# Tuning a minibinder against the ATP synthase epsilon chain

The target is the ATP synthase epsilon chain from Pseudomonadota: MSTILCNIVSAESEIFSGQVEMVVATGTLGELGITPGHSQLLTGIKAGPVKLILEGGEEKVFFLSGGFIEVQPDAVTLLSDVAERAEDIDEAEAERAKELAERARDDASSDVDFSKAKAELAEVAARLQTLRKMRKK

The starting design is a 68-residue minibinder: MPSKAEVLRYARLAYRVERARTGDEEASEEYARRVIAELGPDYPLELERTPDGRLVIRDPDGEEYVIA

A model of the two together, with the target as the first chain:
């Protein structure tokens, strides 16, 4: 099976570098599946999970806060302000943040408080979605 | 299609990541320019170095967005 070098980077660190069979990400225009030989591409990606399928079928999952993906003949690079491994997400803290955001939404007395609570809930939902994606086969 | 604000953010990210990975200023500026051209072709944005040494993106109205 063919592979291509994949890098997941932020300005602070390189979270992953290695050969992959496929990269799955949510582009701003739709879901992307990048395999070796994919045409060159530069496009935005949304906050959420990125899944790498390694040689032999092993999967690694990362949370990216959003940024862009660049596909070149020799490498695929995902650039994001924040990037972290799914296994590093603190599930207990994310669940607590979800409960707090739900209570803030339910108790909101103004449109501003409601909108803030919704945004916090969406962010924590993306982190929990990333954990769930890591745990599924 | 990315918004103007998103294109500016992506260009800054491209510059910062390339600068951190390679230390090559010219390559970093070039990557930022490519990001502007490819992700924001509808925004006539230009990467410039100011006389005081800042790296900025300038729009047609003369607004400056500092990226380094």
């Amino acid at each position: 099976m063919s592979t291509i070098l994949c890098n997941i980077v932020s300005a602070e660190s390189e979270i992953f570098s290695g050969q992959v069979e496929m990269v799955v990400a949510t582009g701003t225009l739709g879901e992307l599946g990048i395999t070796p030989g994919h045409s060159q591409l530069l496009t935005g990606i949304k906050a959420g999970p990125v899944k790498l399928i390694l040689e032999g079928g092993e999967e690694k999952v990362f949370f990216l806060s959003g940024g862009f993906i660049e596909v070149q003949p020799d490498a695929v690079t995902l650039l994001s302000d924040v990037a972290e491994r799914a296994e590093d997400i603190d599930e207990a803290e994310a669940e607590r943040a979800k409960e707090l955001a739900e209570r803030a939404r339910d108790d909101a007395s103004s449109d501003v408080d409601f909108s803030k609570a919704k945004a916090e809930l969406a962010e924590v939902a993306a982190r929990l979605q990333t954990l769930r994606k890591m745990r599924k086969k | 299609m990315p918004s103007k604000a998103e294109v500016l953010r992506y260009a800054r990210l491209a510059y910062r990541v390339e600068r951190a990975r390679t230390g090559d200023e010219e390559a970093s500026e070039e990557y930022a320019r490519r990001v502007i051209a490819e992700l924001g072709p509808d925004y006539p944005l230009e990467l410039e170095r100011t006389p005081d040494g800042r790296l900025v993106i300038r729009d047609p109205d003369g607004e400056e967005y500092v990226i380094a």

The site is mostly strand, with hydrophobic target residues V9, L42, F68 and L79 among polar ones such as T43, S80 and the acidic E70. Loops add A11, T28, G67 and D81. The binder meets this surface with its first two helices.

Every structure and outcome here is a computer prediction, with no lab measurement behind it. Each mutant is made from the best design so far, the template, and compared with it.

## Y10T and R34V

Binder Y10, in the first helix, rests on target G44, G67 and F68 and hydrogen-bonds to the G67 backbone. Binder R34, in the second, forms a salt bridge with target E70. What does changing both do to binding?

Predicted binding drops sharply, and no reliable pose emerges. Both replacements branch at the beta carbon, which helices tolerate poorly, but either could be responsible.

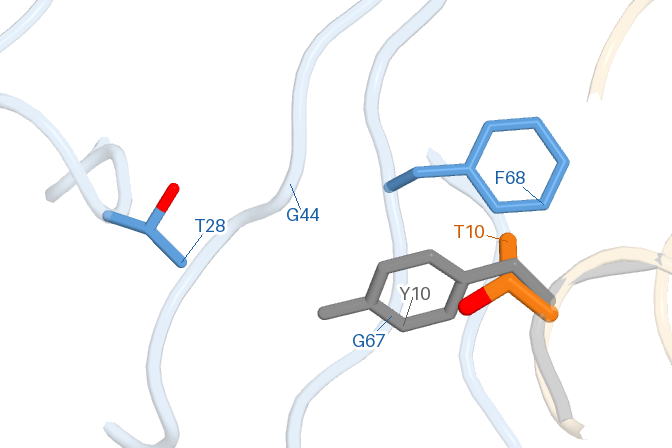
Y10T, laid onto the earlier design's pose near target G44, G67 and F68, with the old side chain gray, the new one orange and target residues blue. Each close-up shows one of several predicted models, with close polar atoms joined by dashes; only those that persist from model to model count as bonds in the text.

## L13V and R34I

Binder L13 sits against target F68, L79 and S80, while R34 pairs with target E70. Would skipping this mutant mean missing a better binder?

No, predicted binding declines. V13 keeps those neighbors and adds target D81, but I34 finds no steady partner. Binder R12 gains a salt bridge to D81, and Y10 loses its backbone hydrogen bond. Poorer packing from either change could explain the decline.

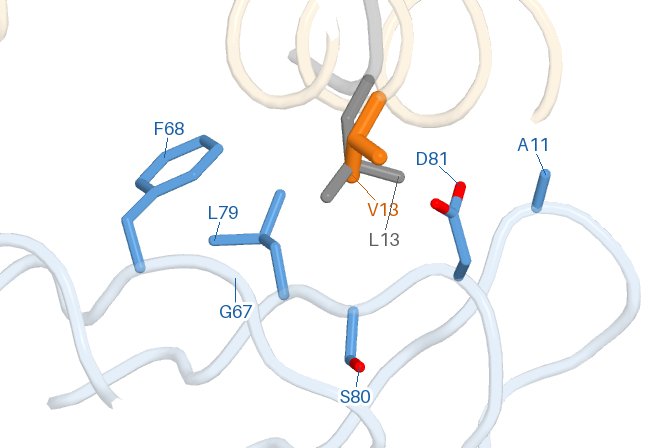
L13V beside target F68, L79, S80 and D81.

## Y10M and L13E

Binder Y10 and L13 both lean on target F68. Does this mutant match, exceed or fall short of the template?

It falls far short in the prediction, with no dependable pose. A glutamate between hydrophobic side chains and near acidic target D81 is plausibly costly, though the methionine may contribute.

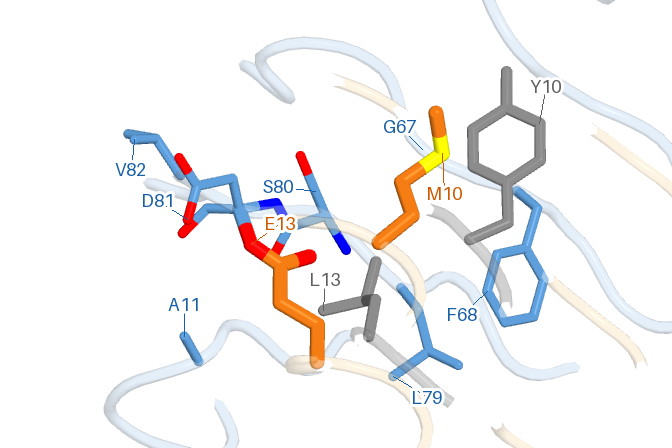
L13E and Y10M near target G67, F68, L79 and D81.

## R9L and A20V

In the first helix, binder R9 makes a salt bridge with target D81, and A20 grazes target A11. Could greasier side chains boost affinity?

No, predicted binding stays about level. L9 lies against D81, V20 still only brushes A11, and binder Y10 loses its hydrogen bond. The salt bridge seems dispensable here.

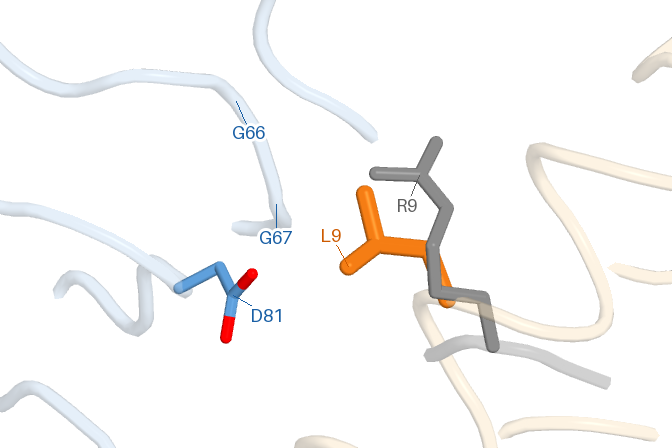
R9L near target G66, G67 and D81.

## Y10F and L13M

Binder Y10 hydrogen-bonds to the target G67 backbone, and L13 touches target F68, L79 and S80. How does binding respond to these conservative changes?

It is predicted to weaken. F10 lacks the hydroxyl and loses both the bond and target G44, while M13 trades F68 for D81. Either loss could matter.

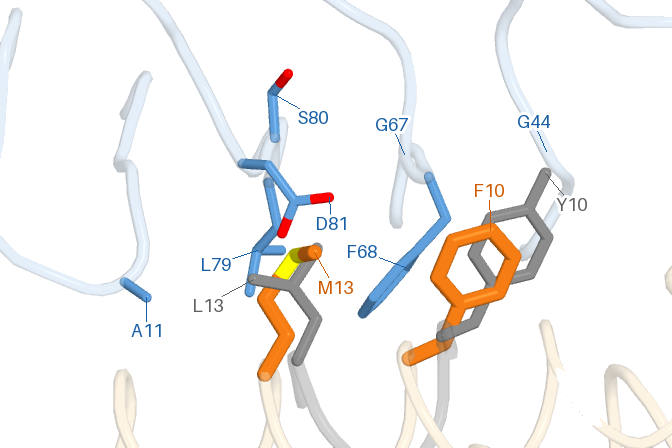
L13M and Y10F among target G67, F68, L79 and D81.

## T50R

Binder T50 lies in the first strand, with no lasting target contact. Would we miss a better binder by dropping T50R?

No, it is predicted to bind about the same, probably because R50 also stays clear of the target. Elsewhere, binder R9 gains a hydrogen bond to the target G66 backbone, and Y10 loses its bond to G67.

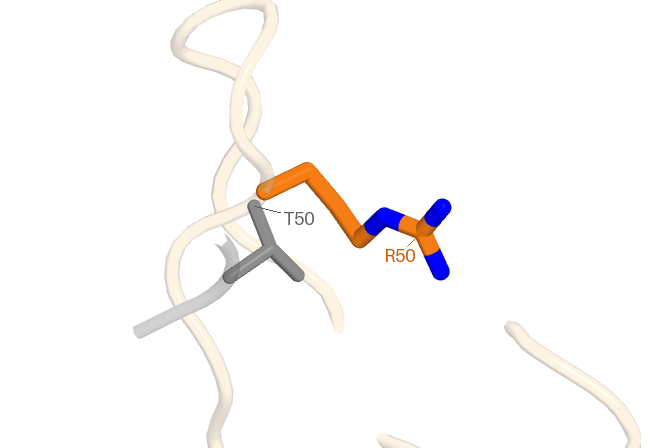
T50R, with no target residue close enough to draw.

## Y10R and L39N

Binder Y10 covers target G44, G67 and F68, and L39, in the second helix, meets target L42, T43 and F68. Does the mutant hold, beat or trail the template's binding?

It trails badly in the prediction, without a trustworthy pose. Together, the changes may strip too much hydrophobic cover from F68.

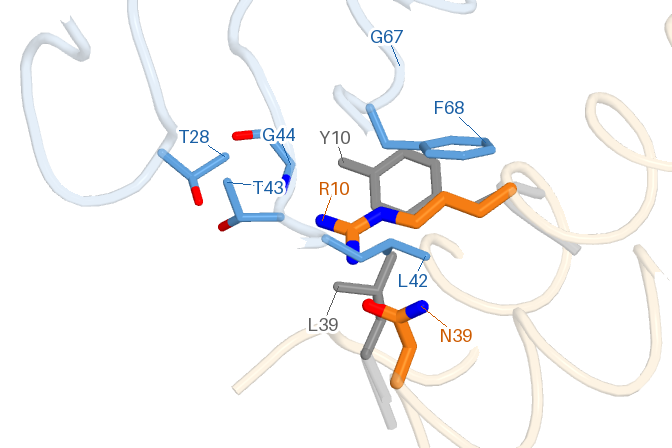
Y10R and L39N near target L42, T43, G67 and F68.

## Y10N and Y65F

Binder Y10 lies across target G44, G67 and F68, while Y65, in the third strand, has no steady target partner. Could this pair tighten binding?

Yes, predicted binding improves, and this mutant becomes the template. N10 touches only F68, and F65 stays off the target. The contacts don't explain the gain, and neither change can be credited alone.

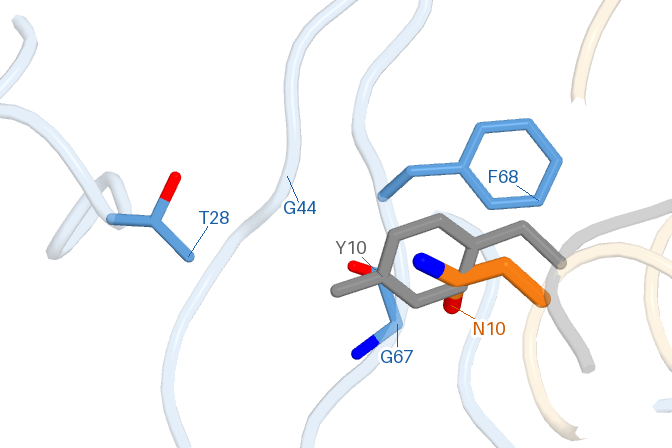
Y10N near target G44, G67 and F68.

## N10W and L39Y

Binder N10 touches target F68, as does L39, which also meets target L42 and T43. What do two large aromatics do here?

They greatly reduce predicted binding. W10 reaches G44 and F68 and hydrogen-bonds to the G67 backbone. Y39 bonds to the L42 and T43 backbones but leaves F68, and binder R9 slips off target D81. The new bonds may not make up for accommodating so much bulk.

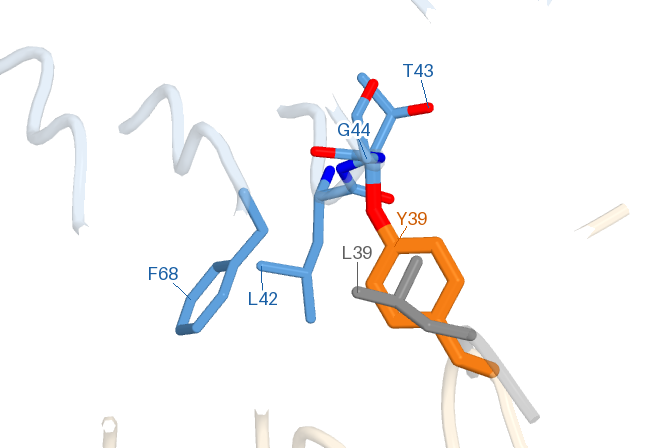
L39Y beside target L42, T43 and F68.

## L39W

Binder L39 nestles against target L42, T43 and F68. Would passing over tryptophan cost us a better binder?

No, modelled binding declines. W39 keeps the same partners, while binder L13 replaces R9 against target D81. With only this change made, the likely lesson is that leucine's size and shape fit better.

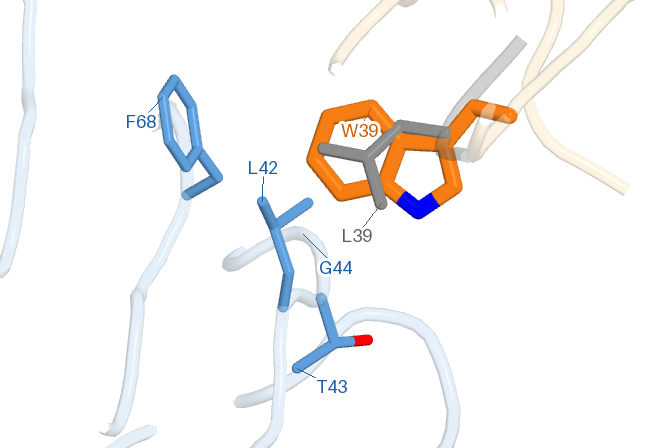
L39W beside target L42, T43 and F68.

## Y31S

Binder Y31, in the second helix, lies against target F68 and E70 and hydrogen-bonds to E70. Does serine retain, exceed or fall short of that binding?

Predicted binding falls far short, and no convincing pose remains. Serine keeps a hydroxyl, but it probably cannot reach E70, and it has no ring to set against F68.

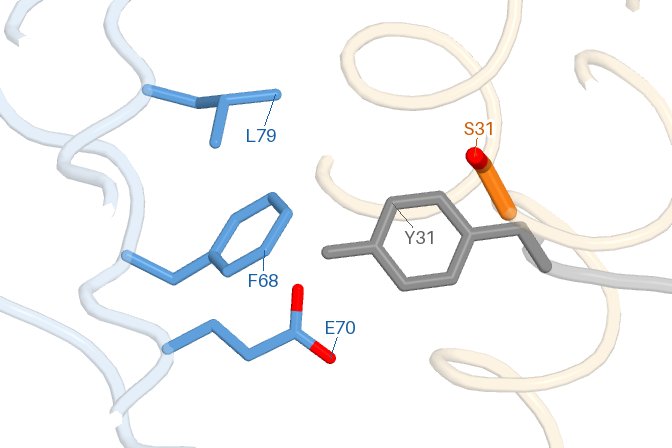
Y31S near target F68, E70 and L79.

## R34F

Binder R34 forms a salt bridge with target E70. Could phenylalanine strengthen binding?

Yes, predicted binding rises, and R34F joins the template. F34 settles on target L42. Binder N10 gains a hydrogen bond to the target G67 backbone and L13 reaches D81, while R9 leaves D81 and L39 leaves F68. Covering L42 seems worth more than an exposed salt bridge. The earlier valine and isoleucine, both paired with other changes, may have lacked the reach.

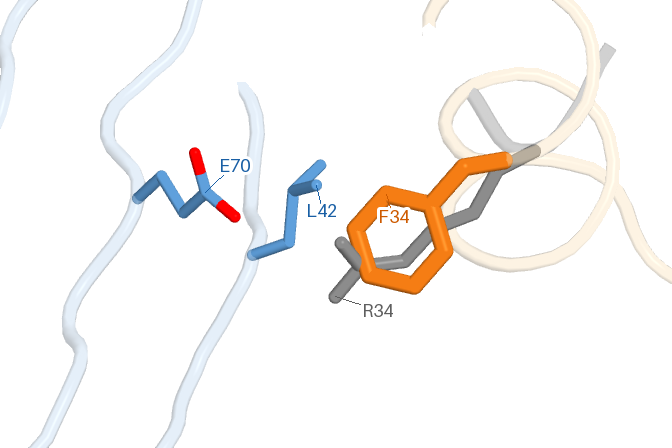
R34F with target L42 and E70.

## E38L

Binder E38, in the second helix, rests on target L42. What does leucine mean for binding?

Predicted binding is essentially unaltered, so E38 stays. L38 touches the same residue, suggesting that glutamate's carbon chain already provides enough packing.

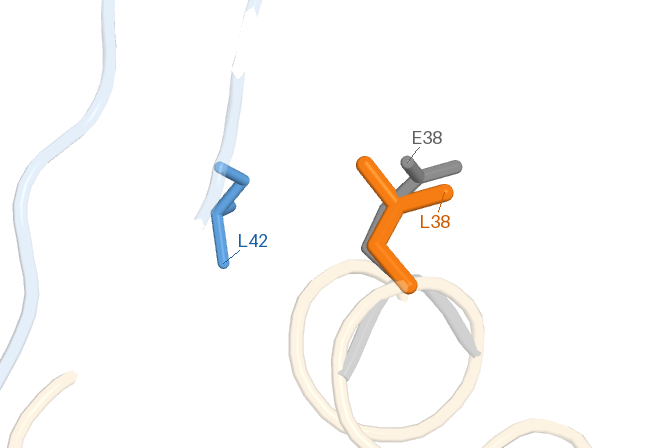
E38L next to target L42.

## E6D and N10H

Binder E6, in the first helix, just brushes target T28. N10 touches target G67 and F68 and bonds to the G67 backbone. Would leaving this mutant out lose us a better binder?

No, predicted binding is much weaker. D6 has no steady contact, H10 keeps its neighbors without the hydrogen bond, and binder L39 loses target T43. Since that bond has vanished harmlessly before, these small shifts don't fully explain the drop.

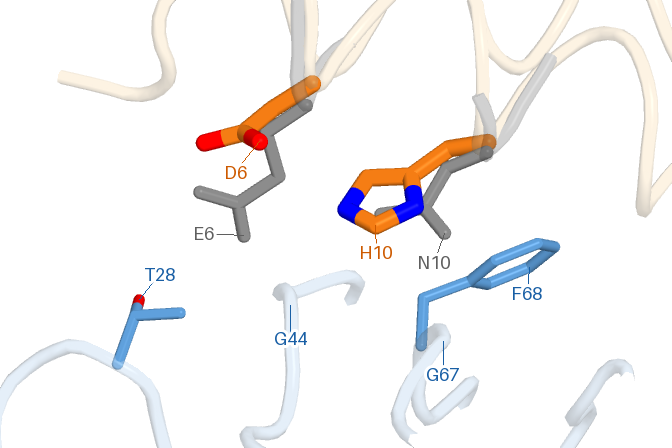
N10H and E6D near target T28, G67 and F68.

## A20N and V35R

Binder A20 now sits on target A11, and V35, in the second helix, on target F68. Does this mutant equal, surpass or lag the template?

It lags far behind in the prediction, with no credible pose. A long, charged arginine against F68 is the likelier problem, although N20 cannot be ruled out.

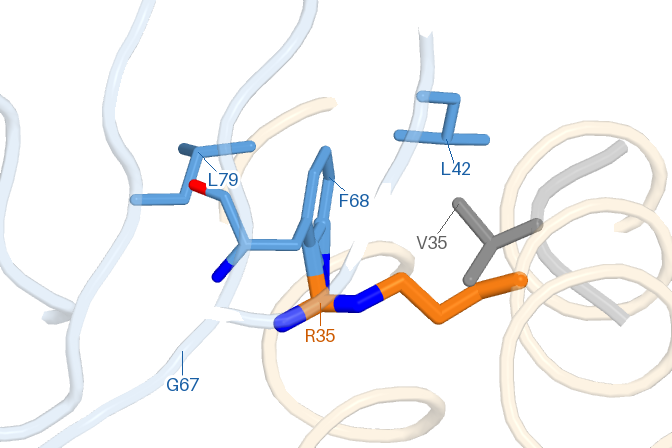
V35R near target L42, F68 and L79.

## E6Q and L13V

Binder E6 skims target T28, while L13 contacts target F68, L79, S80 and D81. Could these changes raise affinity?

No, they are predicted to lower it. Q6 still skims T28, and V13 loses D81. Both mutants carrying V13 fare worse, hinting that leucine fills this spot better, though neither isolates the change.

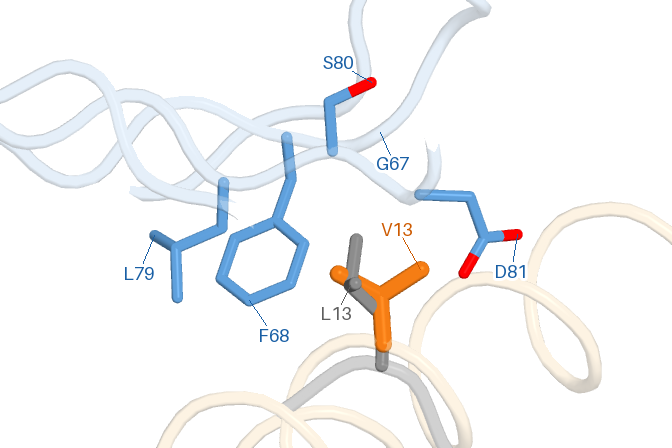
L13V among target F68, L79, S80 and D81.

## R21A

Binder R21, in the first helix, makes only glancing contact with target T77. How does trimming it affect binding?

Predicted binding hardly moves, and the template stands. A21 is off the target, binder V17 loses target V9, and Y31 no longer packs against target E70. The arginine appears to contribute little.

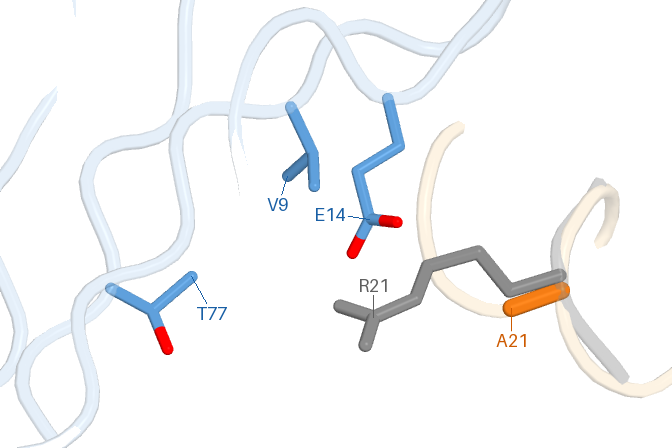
R21A near target V9, E14 and T77.

## M1P and F34Y

Binder M1, in the opening loop, grazes target L29, and F34 lies on target L42. Would discarding this mutant mean missing a better binder?

Yes, it is predicted to bind better and becomes the template. P1 has no steady contact, and Y34 stays on L42. A hydroxyl may suit this partly polar edge, but no new contact explains the gain, and proline could share the credit.

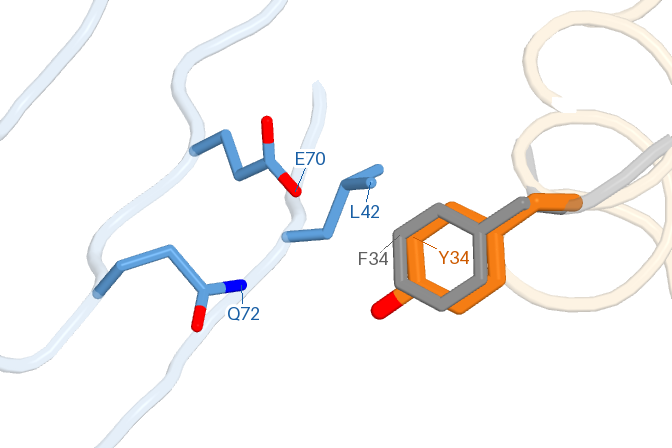
F34Y near target L42, E70 and Q72.

## N10D and Y31N

Binder N10 bonds to the target G67 backbone, Y31 bonds to target E70, and both touch F68. Does the mutant keep, better or fall below the template's binding?

Predicted binding falls far below, and the pose is uncertain. Aspartate cannot donate a hydrogen bond as asparagine does, and N31 lacks the ring. Given Y31S, losing that ring may be enough.

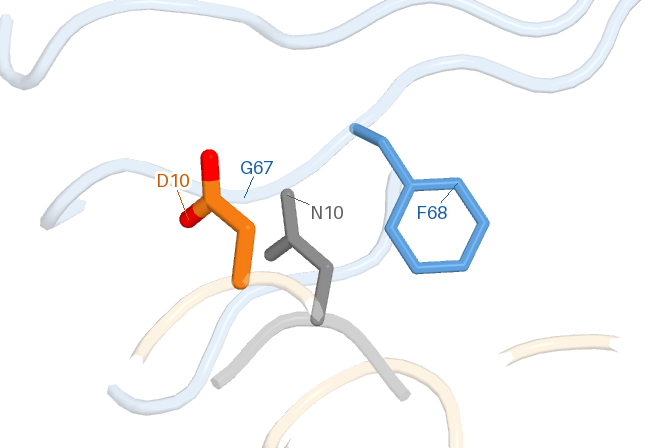
N10D near target G67 and F68.

## The resulting design

The best design overall carries M1P, Y10N, R34Y and Y65F: PPSKAEVLRNARLAYRVERARTGDEEASEEYARYVIAELGPDYPLELERTPDGRLVIRDPDGEEFVIA

It is predicted to bind far better than the starting design, and its modelled interface is confident.

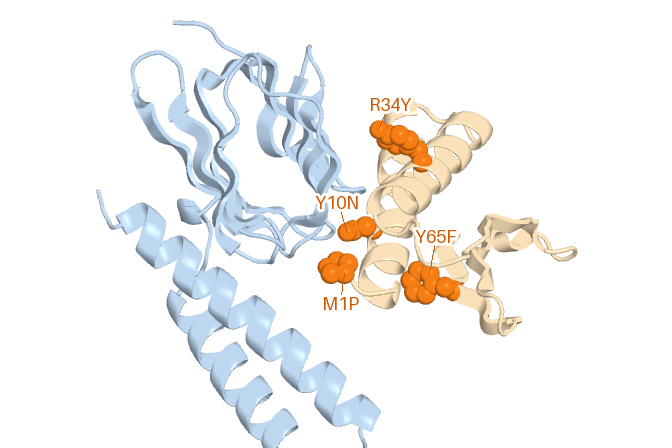
The final complex, with the target pale blue, the binder pale orange and side chains that differ from the start as orange spheres.

## What this target wants

The predictions favor a snug, largely hydrophobic surround for target F68, supplied by binder N10, L13, A14, Y31 and V35. Binder R16, V17 and A20 extend the interface across target V9, S10, A11 and L79, though A14, R16 and V17 are never varied.

Binder position 31 has the clearest preference: tyrosine, with its ring on target F68 and a hydrogen bond to E70. Position 34 favors an aromatic ring on target L42 over a salt bridge to E70. Leucine does best at 13 and 39, and position 38 accepts glutamate or leucine. At 10, the favored design has asparagine bonding to the target G67 backbone, but every change there comes paired with another. Binder positions 9, 21 and 50 look tolerant.

The predictions argue against shrinking binder Y31, enlarging L39 or, more tentatively, placing charges against target F68. Extra hydrogen bonds alone do not promise better predicted binding, and the fit around target F68 and L42 appears to matter more.